Biochemist: The site on this SseB N-terminal domain-containing protein from Methanobrevibacter mixes acidic loops and exposed backbone with aromatic and aliphatic side chains. How does an antibody Fv cover the greasy parts while satisfying the polar groups beside them? These are the sequences.

Target: MEINIEELKKVTLYCPTYKVDDDMNFIAFGDENNFKIAVFTTEEKYEAGYEYLKLDQQEQEYSLYTTDMELFIELAVNDDGFSGLIVNLPEDNMIVDSEKLASLK

Starting Fv, heavy then light chain: VH: EVQLVESGPGLVKPSETLSLTCTVSRFSVSSHRWTWIRQPPGKGLEWIGGINTRGYTWYSSWAKSRVTISVDTSKNQFSLKLSSVTAADTAVYYCARGGDLNFLFYLKFDLWGQGTLVTVSS VL: DIQMTQSPSSLSASVGDRVTITCQSIKSDILISFGWYQQKPGKAPKLLIYEASSLQSGVPSRFSGSGSGTDFTLTISSLQPEDFATYYCAGIDIPESTVTFGQGTKVEIK

Predicted structure:
């Protein structure tokens, strides 16, 4: 089932994260001037994405972090480098750009 | 200043193993991602594979069965071994630095060696 | 692995011309990262553009990149004598995490 943006605001987001010197970081694609963050709408989709992205073979140790859309709405308002979310890789592969996220504030 | 230098035999016999080393200066070999890229004479660039800071490797589809990339931290080097070579493996071989560690799947080859020609000939 | 097709394969241009080179990925995997490289005869490639549109340090501002998804463009706004070279696009797909270069575009003096 495809989740529209307003419905997405209500769901728990399951996010792969890693730590650098006690700072938590999300998985980002791109660079510091234009990056998207990978998130998942269920634990099952998180596990499928973890396997798809081969996170056990990447350079960081990833942990599950749960949050809501408000964190990313604030990020879209406050960080010009953040360009959006990639939701539910690989199955849905929905992109929610930062301009759309900021409009939900 | 030259920061990546490829070294190894310039001539390799068919069916043998091509072995190259990239010596890294001014950087720790263990703090960056590294890659090998080749270019047959008169042809385009062809990516071979790379290695990340945890020692995980990834390879192009053609390379998976014949290529090993490794790191030697005591010598500050990383290496390419390509087995069972044929004339089609004649190329200039480049080592390069690959990508920022803060981003997953990040294509940015910002530092290259000069390249070394390897000829496969009887 | 994805396939990257550059157009044109070669072109002739004069100093001062606006030059546009395109690169298209074909076949199915998700292209997650993309860049442009310049190579002069006998030299290693040099990074120009990373992440489709970000200009590498030290590269003149007459170079710009654009595009997303499967279609990407390198533009040289006013060609200079030192820009006659071969240009390569490159991209990463997932999940294999493999890099593919385009076949190259040779820019020659008219």
């Amino acid at each position: 089932m495809e989740i529209n943006i307003e419905e997405l605001k209500k769901v728990t987001l399951y996010c792969p994260t890693y730590k650098v010197d006690d700072d938590m970081n999300f998985i980002a694609f791109g660079d510091e001037n234009n990056f998207k963050i990978a998130v998942f709408t269920t634990e099952e989709k998180y596990e499928a994405g973890y396997e798809y992205l081969k996170l056990d073979q990447q350079e960081q140790e990833y942990s599950l972090y749960t949050t809501d859309m408000e964190l990313f709405i604030e990020l879209a308002v406050n960080d010009d480098g953040f360009s959006g979310l990639i939701v539910n890789l690989p199955e849905d592969n929905m992109i929610v750009d930062s301009e759309k996220l900021a409009s939900l504030k | 200043e030259v920061q990546l230098v490829e070294s190894g035999p310039g001539l390799v016999k068919p069916s043998e193993t091509l072995s190259l080393t990239c010596t890294v200066s001014r950087f720790s070999v263990s703090s960056h991602r590294w890659t090998w890229i080749r270019q047959p004479p008169g042809k385009g660039l062809e990516w071979i594979g790379g290695i990340n800071t945890r020692g995980y490797t990834w390879y192009s589809s053609w390379a998976k069965s014949r290529v090993t990339i490794s790191v030697d931290t005591s010598k500050n080097q990383f290496s390419l071994k390509l087995s069972s070579v044929t004339a089609a493996d004649t190329a200039v071989y480049y080592c390069a630095r690959g990508g920022d560690l803060n981003f997953l799947f990040y294509l940015k080859f910002d530092l290259w060696g000069q390249g070394t020609l390897v000829t496969v000939s009887s | 692995d994805i396939q990257m097709t550059q157009s044109p394969s070669s072109l002739s241009a004069s100093v001062g011309d606006r030059v546009t080179i395109t690169c298209q990925s074909i076949k199915s995997d998700i292209l997650i990262s993309f860049g442009w490289y310049q190579q002069k005869p006998g030299k290693a490639p040099k990074l120009l553009i990373y992440e489709a549109s970000s200009l590498q340090s030290g590269v003149p501002s007459r170079f710009s990149g654009s595009g997303s998804g499967t279609d990407f463009t390198l533009t040289i706004s006013s060609l200079q004598p030192e820009d006659f070279a071969t240009y390569y696009c490159a991209g990463i797909d997932i999940p294999e995490s493999t890099v593919t270069f385009g076949q190259g575009t040779k820019v020659e003096i008219k």

Structural biologist: Every structure and effect here is a prediction, with no binding measurement behind it. Numbering runs sequentially along each chain; H: and L: mark the antibody's heavy and light chains, and target residues have no prefix. Initially, CDR-H3 lies along the loop from I27 to E32, CDR-H1 and CDR-H2 meet Q57 to E59, and the light chain touches F29, G30, D31 and Y52. Each mutant is built on the baseline, the best design so far, and compared with it.

Biochemist: H:R54 in CDR-H2 hydrogen-bonds to the Q58 backbone and rests against E59. What does H:R54F do?

Structural biologist: It is predicted to destabilize the complex, and no reliable binding pose emerges. Phenylalanine can neither donate that hydrogen bond nor complement the nearby acid, which may be why.

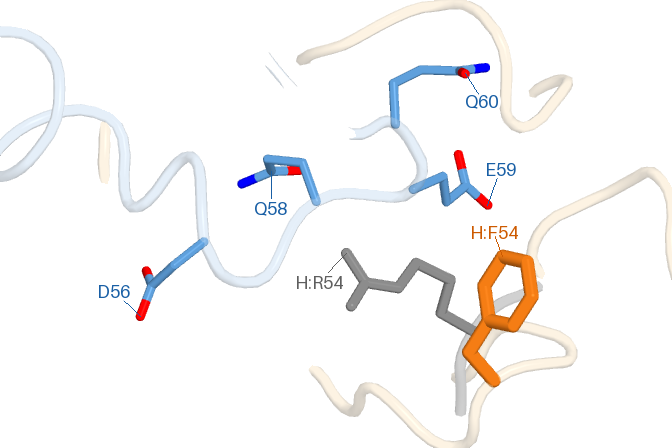
H:R54F laid onto the earlier pose near Q58 and E59, with the old side chain gray, the new one orange and target residues blue. Dashes in these pictures mark polar contacts in a single prediction; the discussion ignores those that don't recur across predictions.

Biochemist: L:S97 in CDR-L3 has no consistent target contact. What about L:S97Q?

Structural biologist: This mutant is expected to be a stronger binder and becomes the baseline. Glutamine just reaches L53, K54 and Q58, while H:L101 gains packing on E59. The extra length may help, though such faint contacts explain little.

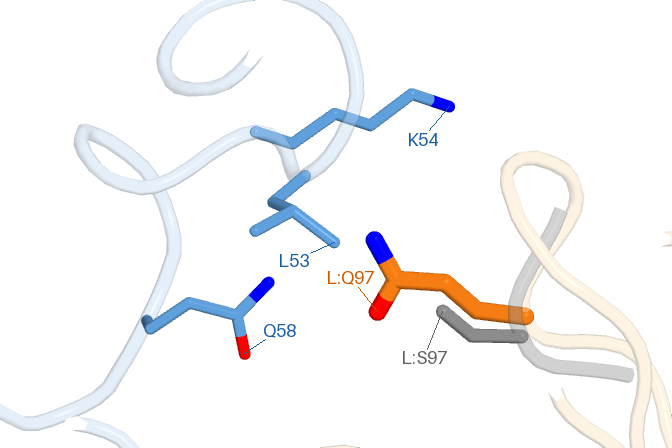
L:S97Q with L53, K54 and Q58.

Biochemist: And L:S53T, at a CDR-L2 serine that also lacks a regular partner?

Structural biologist: Predicted stability is essentially unchanged, so serine stays. Threonine does not engage the target either, and its added methyl presumably has nothing there to bury against.

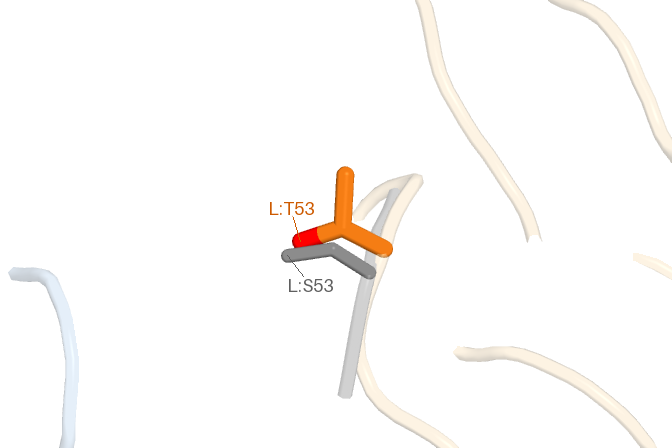
L:S53T, with no target residue close enough to draw.

Biochemist: Suppose H:R54Y is combined with L:I30F. The arginine holds Q58 and E59, and the CDR-L1 isoleucine lies against N93.

Structural biologist: The pair is predicted to destabilize the complex greatly, leaving no trustworthy pose. Both mutants with a ring at H:54 fare poorly, suggesting that arginine matters, but the share due to L:I30F is unknown.

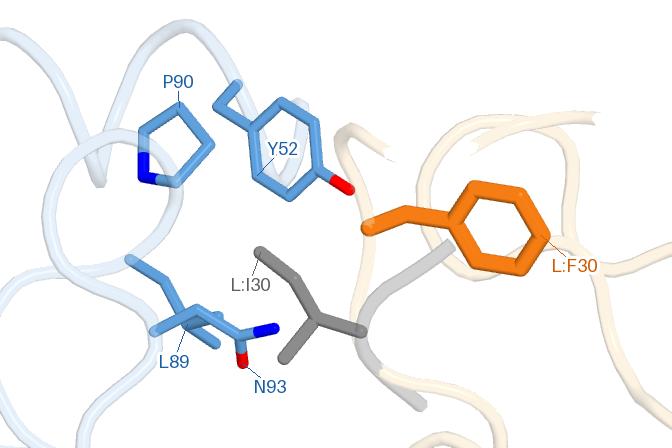
L:I30F with Y52, L89, P90 and N93.

Biochemist: H:Y106 in CDR-H3 covers G30 and D31, and L:I94 in CDR-L3 leans on Y52. How does H:Y106Q with L:I94Y fare?

Structural biologist: A much stronger binder is expected, and both changes enter the baseline. H:Q106 hydrogen-bonds to the G30 backbone, and L:Y94 packs against L53. H:F105 trades L53 for Q58, and H:T53 loses its backbone bond to E59. An amide plausibly suits the exposed backbone at glycine, and a broad ring the leucine, but neither change can be credited alone.

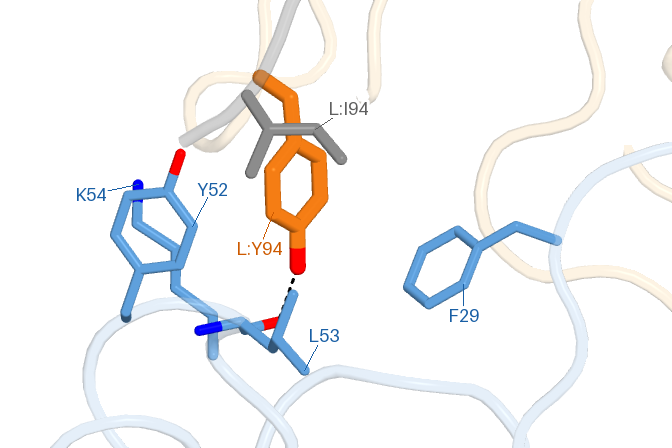
L:I94Y with F29, Y52, L53 and K54.

Biochemist: H:N52 in CDR-H2 bonds to the Q57 backbone and touches E59, while L:Y94 now covers L53. What follows from H:N52Y plus L:Y94T?

Structural biologist: Together they are predicted to destabilize the complex, and neither is kept. H:Y52 lies against Q58 and E59 without the backbone bond, and L:T94 hydrogen-bonds to Y52 instead of covering L53. H:F105 regains L53, but packing is lost between H:R33 and E59 and between H:W58 and Q57. The new contacts apparently do not repay the old.

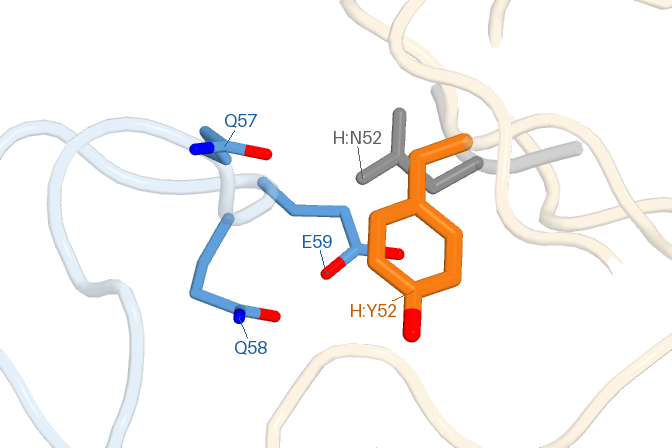
H:N52Y with Q57, Q58 and E59.

Biochemist: Within CDR-H3, H:L101 packs against E59 and H:Q106 bonds to G30. What about H:L101P with H:Q106S?

Structural biologist: That mutant is expected to be a far weaker binder. Proline and serine only graze their partners, several neighboring packing contacts disappear, and H:D100 sits near the like-charged E32. Serine is probably too short for the G30 bond, and proline may also constrain the loop.

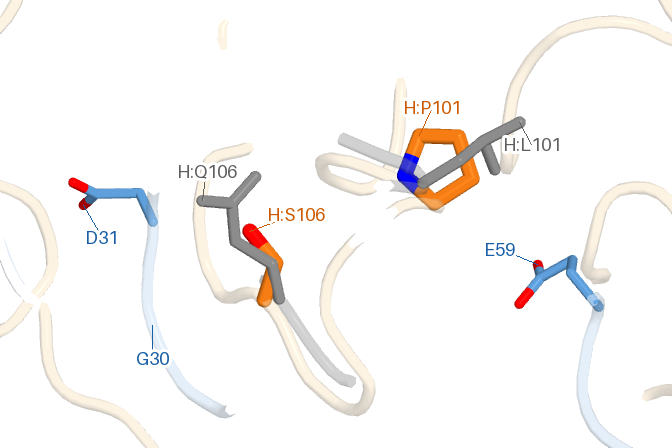
H:L101P and H:Q106S with G30, D31 and E59.

Biochemist: Take H:N52V and H:L101V. Both original residues touch E59, and the asparagine also bonds to Q57.

Structural biologist: The prediction is a destabilized complex. Both valines still pack on E59, and H:T53 and H:R54 gain hydrogen bonds to it, but the Q57 backbone bond and the salt bridge from H:R33 to E59 vanish. Those losses may outweigh the gains, whichever valine is responsible.

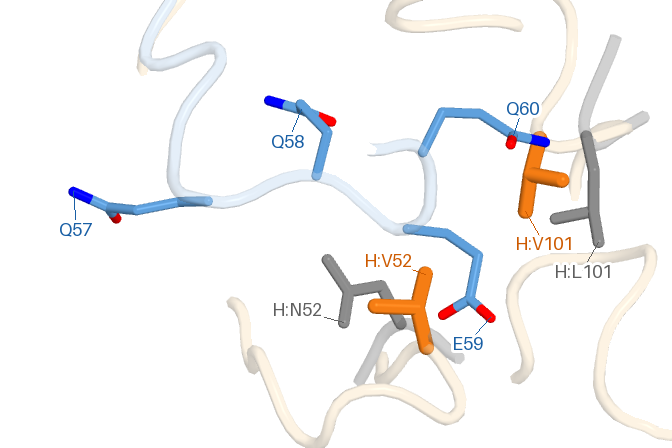
H:N52V and H:L101V with Q57, Q58, E59 and Q60.

Biochemist: H:Y56 in CDR-H2 rests on Q57, and H:F105 in CDR-H3 on F29 and Q58. What happens with H:Y56F and H:F105L?

Structural biologist: Expected binding is about the same, so the baseline stands. H:F56 keeps the Q57 packing, whereas H:L105 has no lasting target contact. L:Q97 gains hydrogen bonds to Q58 and the L53 backbone, perhaps compensating.

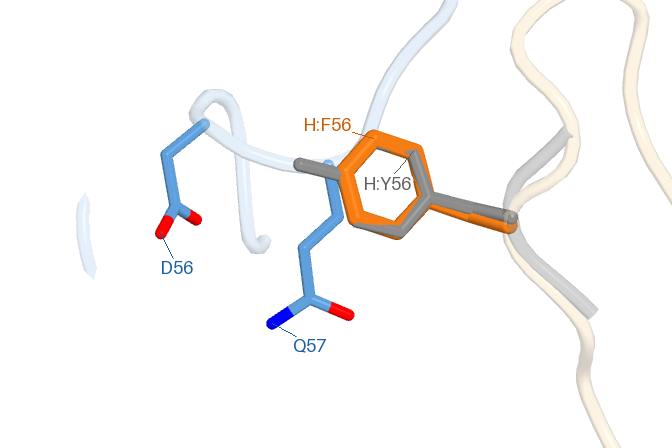
H:Y56F with D56 and Q57.

Biochemist: H:F103 in CDR-H3 spreads across A28, G30, D31, E32 and F35. What does H:F103Y do?

Structural biologist: It is predicted neither to stabilize nor to destabilize the complex appreciably, and is not adopted. Tyrosine keeps most of the packing and hydrogen-bonds to the E32 backbone, while H:W58 loses its hold on Q57. The shared ring seems to matter more than the hydroxyl.

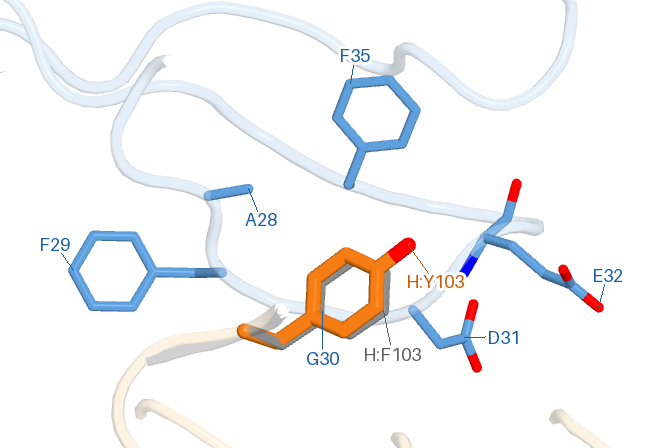
H:F103Y with A28 through E32 and F35.

Biochemist: L:P95 in CDR-L3 sits against Y52. How about L:P95I?

Structural biologist: Little difference in binding is expected, and proline remains. Isoleucine only brushes Y52, but L:I32 gains packing on F29 and L:Y94 on L89. Nonpolar contact appears to be redistributed without net benefit.

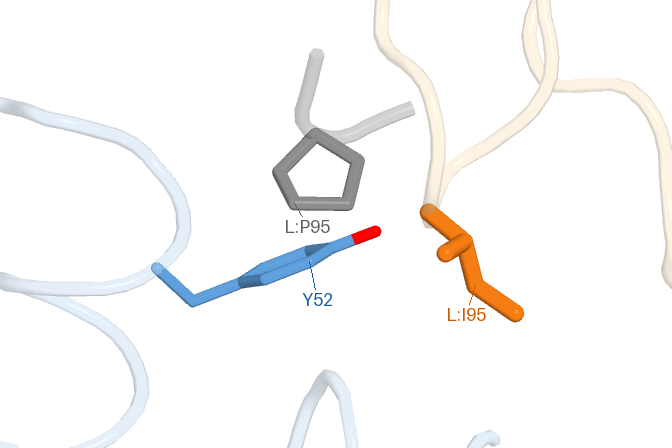
L:P95I near Y52, with the old binder laid onto the new pose.

Biochemist: Consider H:Y56L with L:L31W. The tyrosine packs on Q57, and the CDR-L1 leucine on I86.

Structural biologist: This is expected to be a weaker binder. H:L56 reaches K54 and Q57, but tryptophan finds no stable partner. Despite some gains nearby, H:R33, H:W58 and H:F105 lose packing on E59, Q57 and Q58, respectively. Either the missing ring at H:56 or the bulk at L:31 could be responsible.

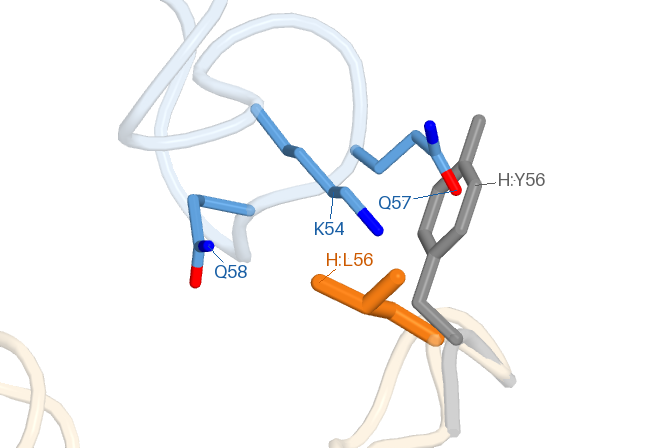
H:Y56L near K54, Q57 and Q58, with the old binder laid onto the new pose.

Biochemist: H:T53 in CDR-H2 packs against E59. What is the effect of H:T53S?

Structural biologist: Removing that methyl is predicted to destabilize the complex. Serine scarcely meets E59, and H:W58 loses its Q57 packing. Since this change stands alone, it suggests that threonine's shape matters: even a glutamate offers carbon atoms to pack against.

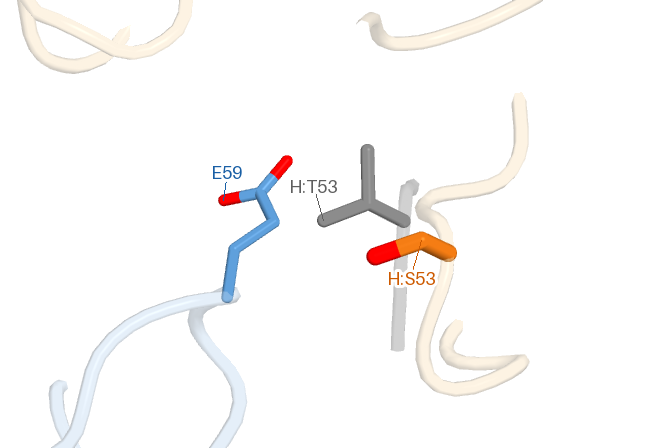
H:T53S with E59.

Biochemist: H:Q106 bonds to the G30 backbone, while L:F34 in CDR-L1 has no persistent target contact. What about H:Q106D and L:F34Y?

Structural biologist: A large destabilization is predicted. Neither new residue holds the target, and L:E51 loses its packing on D31. Aspartate is shorter than glutamine, cannot ordinarily donate a hydrogen bond and brings negative charge toward D31. That is a plausible cause, although L:F34Y may contribute.

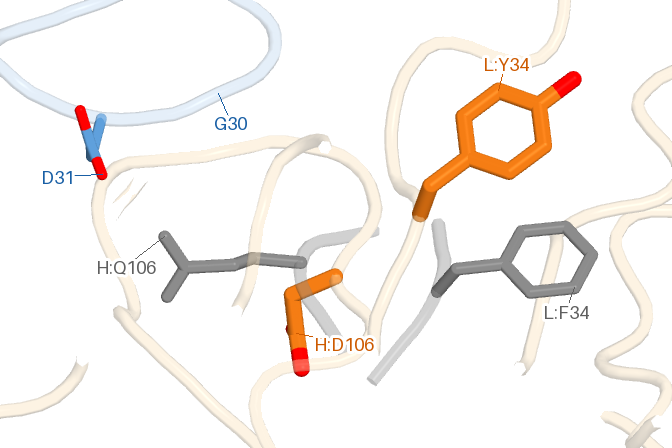
H:Q106D and L:F34Y with G30 and D31.

Biochemist: What if H:F103L accompanies L:P95E? The phenylalanine spans the loop around G30 and reaches F35, and the proline meets Y52.

Structural biologist: The mutant is expected to be a much weaker binder. Leucine retains only A28, H:L104 loses its backbone bond to A28, and L:E51 loses its packing on D31. L:E95 gives up Y52 and bonds to K54 through its own backbone. Losing the broad aromatic surface probably costs much, though the two changes are not separated.

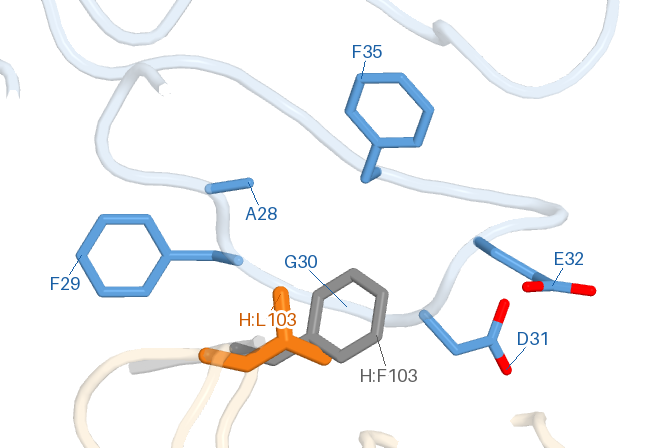
H:F103L with A28 through E32 and F35.

Biochemist: H:W58 in CDR-H2 packs on Q57, and H:N102 in CDR-H3 lightly touches Y18 and A28. How do H:W58Y and H:N102K fare?

Structural biologist: They are predicted to stabilize the complex, and both join the baseline. Tyrosine only skims Q57 and Q58, and lysine remains at the fringe of Y18 and A28, so the contacts do not explain the gain. Added positive charge might suit this acidic target, but no lysine salt bridge appears.

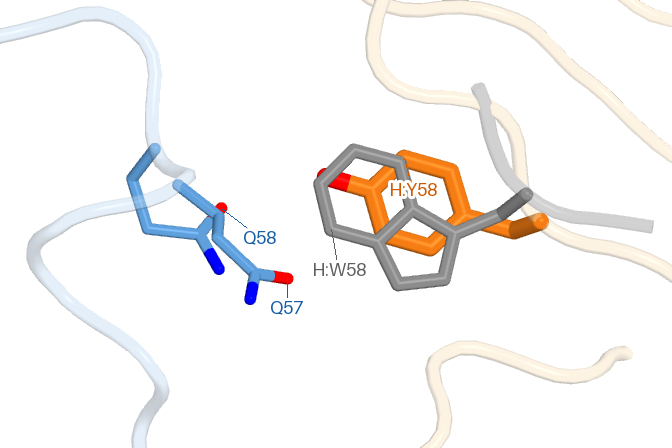
H:W58Y with Q57 and Q58.

Biochemist: Which design comes out best overall?

Structural biologist: The one carrying H:W58Y, H:N102K, H:Y106Q, L:I94Y and L:S97Q. It is expected to be a far stronger binder than the start, and its interface is modelled with confidence.

Final Fv: VH: EVQLVESGPGLVKPSETLSLTCTVSRFSVSSHRWTWIRQPPGKGLEWIGGINTRGYTYYSSWAKSRVTISVDTSKNQFSLKLSSVTAADTAVYYCARGGDLKFLFQLKFDLWGQGTLVTVSS VL: DIQMTQSPSSLSASVGDRVTITCQSIKSDILISFGWYQQKPGKAPKLLIYEASSLQSGVPSRFSGSGSGTDFTLTISSLQPEDFATYYCAGIDYPEQTVTFGQGTKVEIK

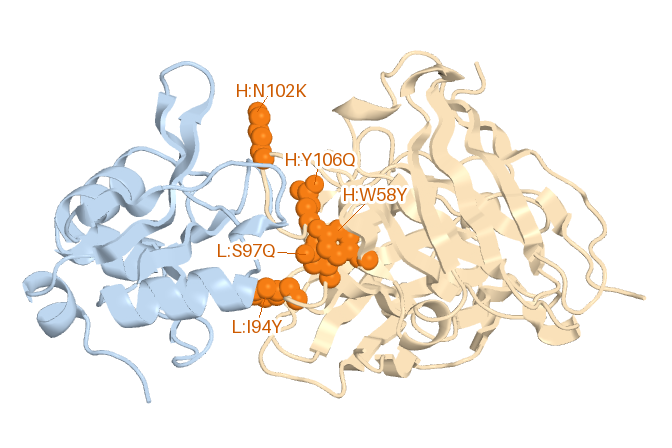
The final complex, with the target pale blue, the binder pale orange and side chains that differ from the start as orange spheres.

Biochemist: So what does this target want from a binder?

Structural biologist: Along the loop from I27 to E32, the predictions favor an aromatic ring at H:103, either phenylalanine or tyrosine, and a long neutral hydrogen-bond donor at H:106. Between them, H:L104 supplies nonpolar packing and a backbone bond to A28, while H:105 seems more forgiving. CDR-L2 flanks D31.

Around Q57 to E59, they favor the H:R33 salt bridge, asparagine at H:52 and arginine at H:54 for bonds to the target backbone, and threonine at H:53 for packing. They also lean toward a ring at H:56, tyrosine at L:94 over Y52 and L53, and glutamine at L:97. Tyrosine at H:58 and lysine at H:102 are supported only as a pair.

They disfavor rings at H:54 and serine at H:53. On the less certain evidence of paired changes, they also argue against replacing H:N52 with bulky or nonpolar residues, removing the ring at H:103, or putting a short or acidic side chain at H:106.